Engineer: How does a helical binder grip a surface where nonpolar side chains on strands sit beside charged loops? It has to cover the greasy parts without leaving charges or backbone groups short of partners. Our target is a DUF2190 family protein from Alphaproteobacteria.

Its sequence is: MKNFVQPGDSITLPAPSAVTSGDIVTVGALVGVAATDAETGEGMALATRGVFDLPKGAEVFTVGDVVEASGGAVTALDTGTRVGIVVAAAASGETTARVMLG

The starting design, a 90-residue minibinder, is: SEAALRRIERIAEKMPDEVSRMHNVVADIIEAGKKISERERREKMRELRSIVEEMKGMPEDMRFAVEFFAQILEAKGLKEIAEEFRRLAQ

Analyst: Every structure and outcome here is a computed prediction, and none is confirmed by experiment.

Engineer: Does I8L, in the binder's first helix, improve predicted binding, or is it a liability?

Analyst: It improves predicted binding, and the variant becomes the current lead. The contacts don't explain why. Both isoleucine and leucine only graze the target's Met100, and the binder's Phe68 loses its packing against that residue. Leucine generally suits a helix better than isoleucine does, which may contribute.

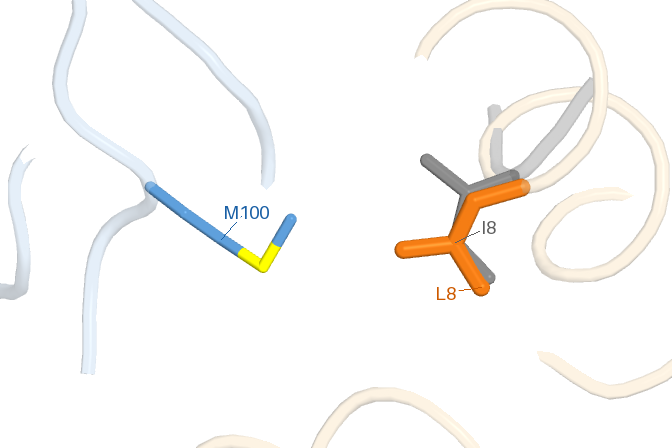
The I8L substitution beside target Met100, with the old side chain gray, the new one orange and the target in blue. Here and below, any dashes link polar atoms that lie close in one sampled model; the text follows the consensus of the predictions, so the two can differ.

Engineer: Would swapping the current lead for its A12M variant improve our hit against the target?

Analyst: Yes, a predicted improvement, so the lead now carries I8L/A12M. Ala12, in the binder's first helix, has no stable contact with the target, whereas the longer methionine reaches Gly50 in a target loop. The binder's Pro16 also gains a backbone hydrogen bond to target Arg49. Glycine leaves its backbone exposed, and a flexible nonpolar side chain can plausibly settle against it.

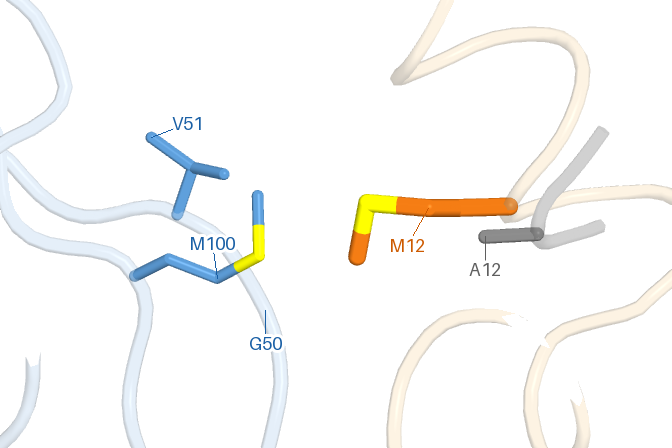
A12M with target Gly50, Val51 and Met100.

Engineer: Claim: the L8K variant and the current lead bind about equally. True or false?

Analyst: False; the variant is predicted to bind far worse. The binder's Leu8 merely brushes target Met100, but with lysine there is no reliable placement of the binder from which to read contacts. My inference is that this position needs to be nonpolar, perhaps to support the binder's own packing.

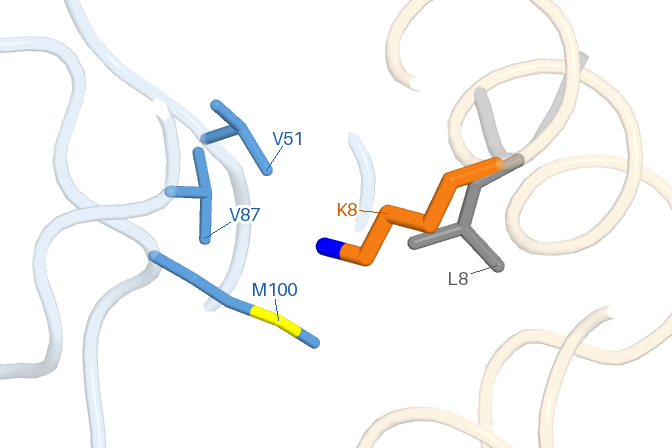
L8K with target Val51, Val87 and Met100.

Engineer: Quick sanity check on D17W, in the second helix: gain, loss, or wash?

Analyst: A predicted loss. The binder's Asp17 forms a salt bridge with target Arg49, and tryptophan rests against that arginine instead. The binder also loses the Met12 contact with Gly50 and the Pro16 hydrogen bond, suggesting that the bulky ring disturbs the fit along this target loop.

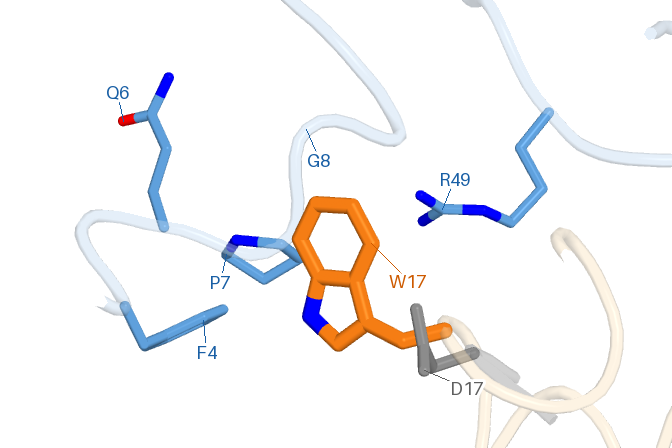
D17W with target Phe4, Gln6, Pro7, Gly8 and Arg49.

Engineer: Does A3E help binding, or hurt it?

Analyst: Neither; it's predicted to be neutral, and the lead keeps Ala3. Near the start of the binder's first helix, neither alanine nor glutamate makes lasting contact with the target, so the added charge probably has little to act on.

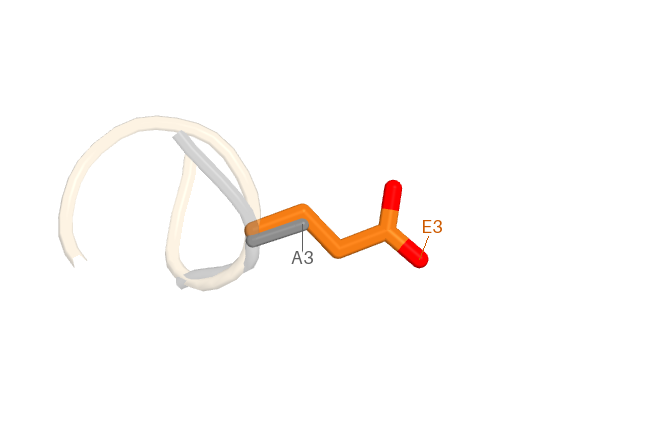
A3E, with no target residue near enough to be drawn.

Engineer: Would moving to the F69L variant improve our hit?

Analyst: No, a predicted setback. Phe69, in the binder's fourth helix, lies against target Met100, and leucine doesn't maintain that contact. Both are hydrophobic, so the difference probably lies in the ring's reach and broad face, which pair well with methionine.

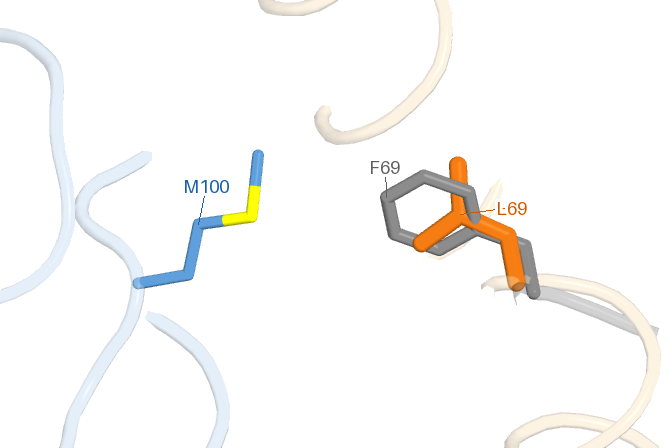
F69L with target Met100.

Engineer: True or false: the H23Q variant and the current lead bind about equally.

Analyst: True, as modelled, and His23 stays. From the binder's second helix, it contacts target Ile85, Met100, Leu101 and Gly102, hydrogen bonding to the backbone of Met100 and Leu101. Glutamine keeps the packing except at Leu101, and bonds to the backbone of Met100 and Gly102. A polar side chain of similar size seems able to do the same job.

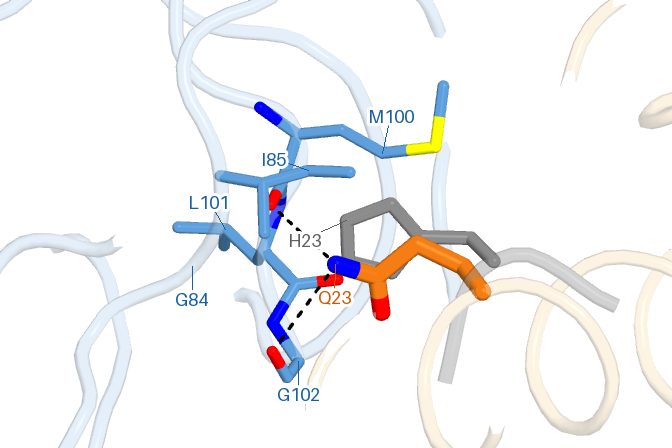
H23Q with target Gly84, Ile85, Met100, Leu101 and Gly102.

Engineer: Is M12Q a gain, a loss, or a wash?

Analyst: A large predicted loss. The binder's Met12 sits against target Gly50, while glutamine only skims Arg49 and Gly50. The two side chains are similar in length, so reach alone appears insufficient. An amide is costly to take out of water unless it finds hydrogen bond partners, which may explain the preference for methionine.

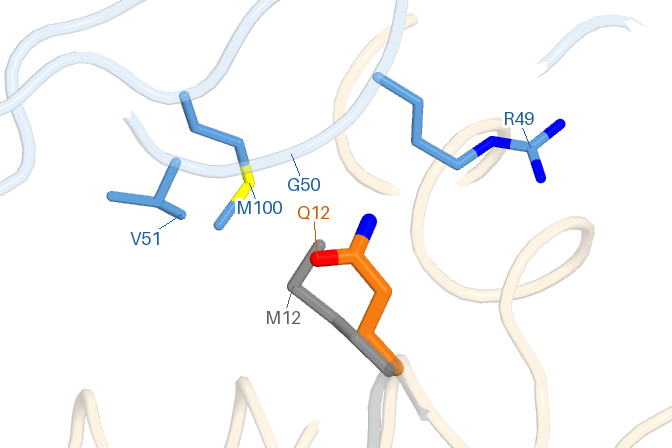
M12Q with target Arg49, Gly50, Val51 and Met100.

Engineer: Does D17E improve binding, or is it a liability?

Analyst: Neither; the prediction is neutral, and Asp17 remains in the binder. Glutamate keeps the negative charge, but the salt bridge to target Arg49 fades to a glancing contact. That bridge therefore looks dispensable, and tryptophan's setback more likely reflects its bulk or the missing charge.

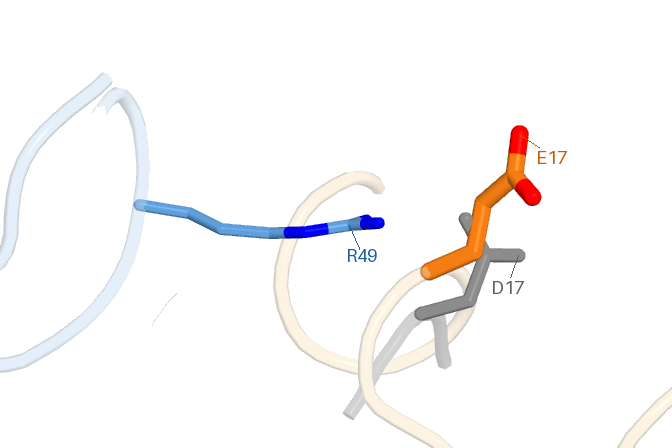
D17E with target Arg49.

Engineer: Would replacing the current lead with the D28Q variant be an improvement?

Analyst: No, a large predicted setback. Asp28, in the binder's second helix, forms a salt bridge with target Arg82, which neutral glutamine hardly meets. The binder's Pro16 also loses its hydrogen bond to target Arg49. This charge pair seems important, possibly for seating the whole helix.

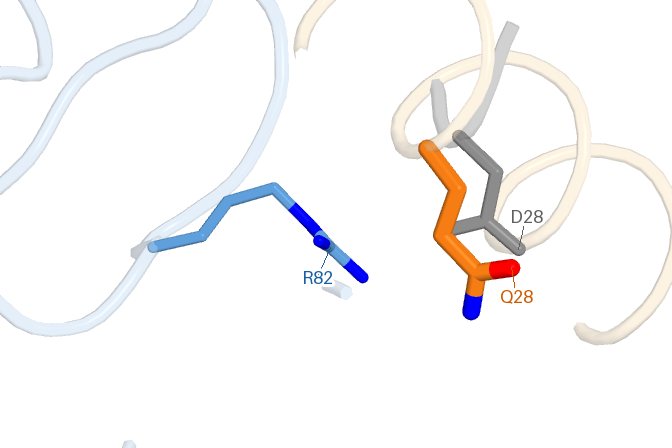
D28Q with target Arg82.

Engineer: Claim: the H23W variant binds about as well as the current lead. True or false?

Analyst: False; its computed binding is far worse. Tryptophan keeps histidine's hydrogen bonds to the target backbone and its packing with Ile85 and Met100, but stops packing against Leu101 and Gly102. Elsewhere, binder Met12, Asn24 and Ala27 lose target Gly50, Gly102 and Arg82, respectively. Binder Ala27 and Ile30 pick up Ile85, and binder Ser20 gains a hydrogen bond to Arg49. Since glutamine is tolerated, I infer that the oversized ring shifts the interface into a poorer fit despite those new contacts.

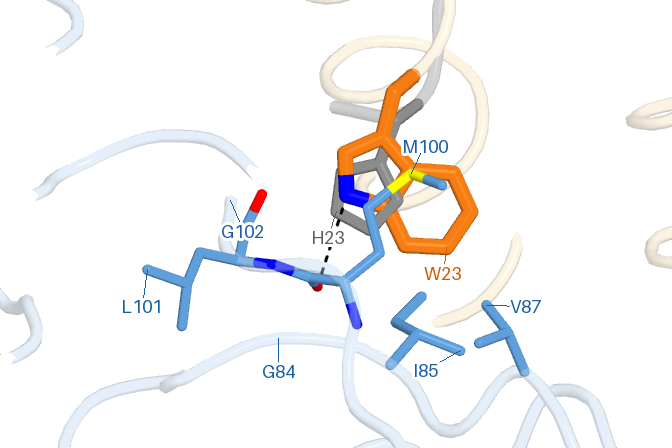
H23W with target Gly84, Ile85, Val87, Met100, Leu101 and Gly102.

Engineer: Quick check on I30V: gain, loss, or wash?

Analyst: A predicted wash, so the lead retains Ile30. Either side chain reaches target Val66 from the second helix, suggesting that isoleucine's extra carbon adds little. The binder's Met12 gains contact with target Val51, without evident benefit.

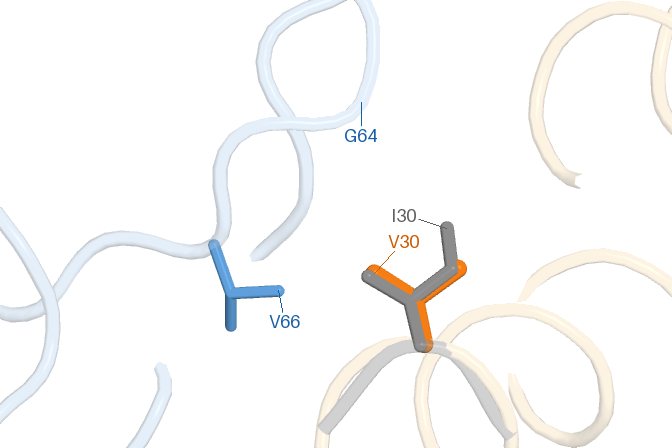
I30V with target Gly64 and Val66.

Engineer: Is K76N a help to binding, or a liability?

Analyst: It's a severe liability in the prediction. Lys76, in the binder's fourth helix, lies against target Gly64 and forms a salt bridge with Asp65. Asparagine is shorter and uncharged, so it probably can't replace those interactions, though the variant's modelled complex is too uncertain to show its contacts.

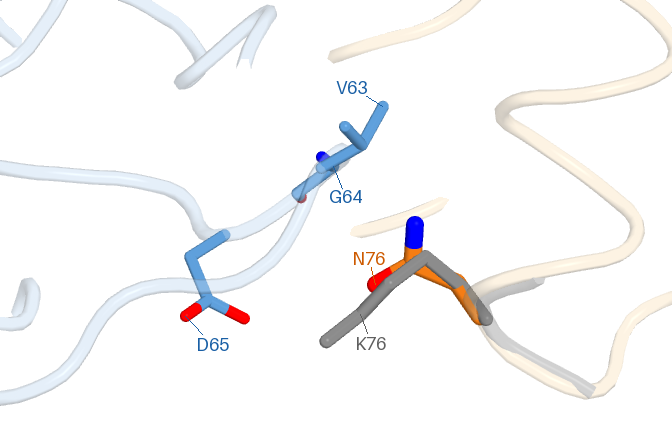
K76N, laid onto the earlier design's pose, with target Val63, Gly64 and Asp65.

Engineer: Would swapping the current lead for the K76T variant improve our hit?

Analyst: No, a large setback is predicted here too. Where lysine engages target Gly64 and Asp65, threonine leaves the binder without a dependable docking arrangement. Both substitutions remove length and charge together, so they can't tell us which matters more.

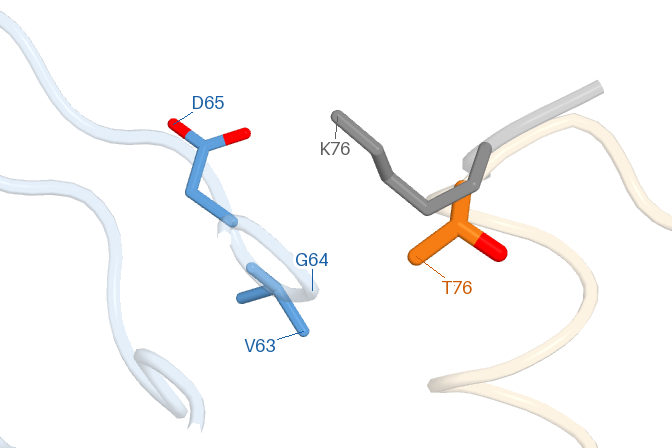
K76T with target Val63, Gly64 and Asp65.

Engineer: Suppose I say the E31S variant and the current lead bind about equally. True or false?

Analyst: False; the variant is expected to bind worse. Glu31, in the binder's second helix, rests against target Leu77 and pairs with the charge of Arg82. Serine makes only faint contact with those residues and Val66. It is probably too short to pack there, and it offers no charge.

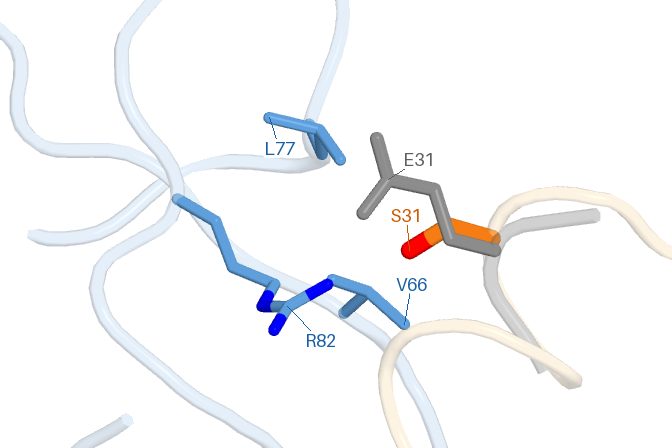
E31S with target Val66, Leu77 and Arg82.

Engineer: And P16V: gain, loss, or wash?

Analyst: A large predicted loss. Pro16, early in the binder's second helix, makes a backbone hydrogen bond to target Arg49. Valine scarcely reaches that residue, and binder Met12 comes away from target Gly50. Valine has a backbone carbonyl too, so proline's contribution is probably the local shape that its ring imposes.

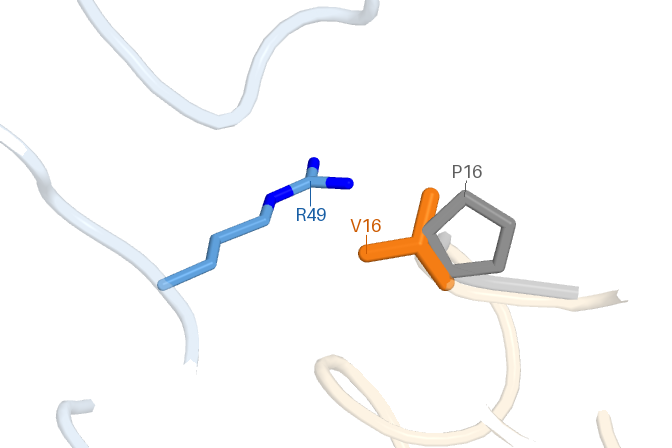
P16V with target Arg49.

Engineer: Which design comes out best overall?

Analyst: The I8L/A12M variant, which has a confidently modelled interface and is predicted to bind far better than the start.

Its sequence is: SEAALRRLERIMEKMPDEVSRMHNVVADIIEAGKKISERERREKMRELRSIVEEMKGMPEDMRFAVEFFAQILEAKGLKEIAEEFRRLAQ

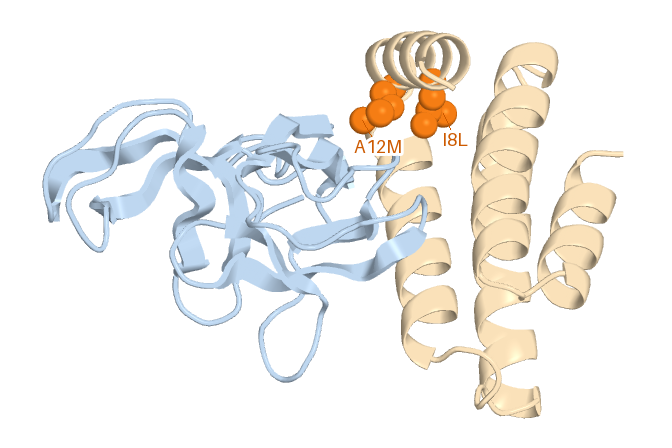
The whole final complex, with the target pale blue, the binder pale orange and the I8L/A12M side chains as orange spheres.

Engineer: So what does this target want from a binder?

Analyst: The predictions favor nonpolar cover for the target's strands, together with well-placed charges. On the binder, that means aromatic Phe69 against target Met100, long nonpolar Met12 against Gly50, and leucine at position 8. Binder Leu5 and Ile72 also cover hydrophobic target residues, though no variant tests them.

The favored binder charges are acidic Asp28 and Glu31 at target Arg82, and long, basic Lys76 at target Asp65. Binder position 23 suits a medium-sized polar side chain, histidine or glutamine, that bonds to the target's C-terminal backbone, and position 16 favors proline beside target Arg49. There is some freedom at binder position 3, between aspartate and glutamate at 17, and between isoleucine and valine at 30.

The predictions argue against lysine at 8, glutamine at 12, valine at 16, tryptophan at 17 or 23, leucine at 69, and neutral replacements for the charges at 28, 31 and 76.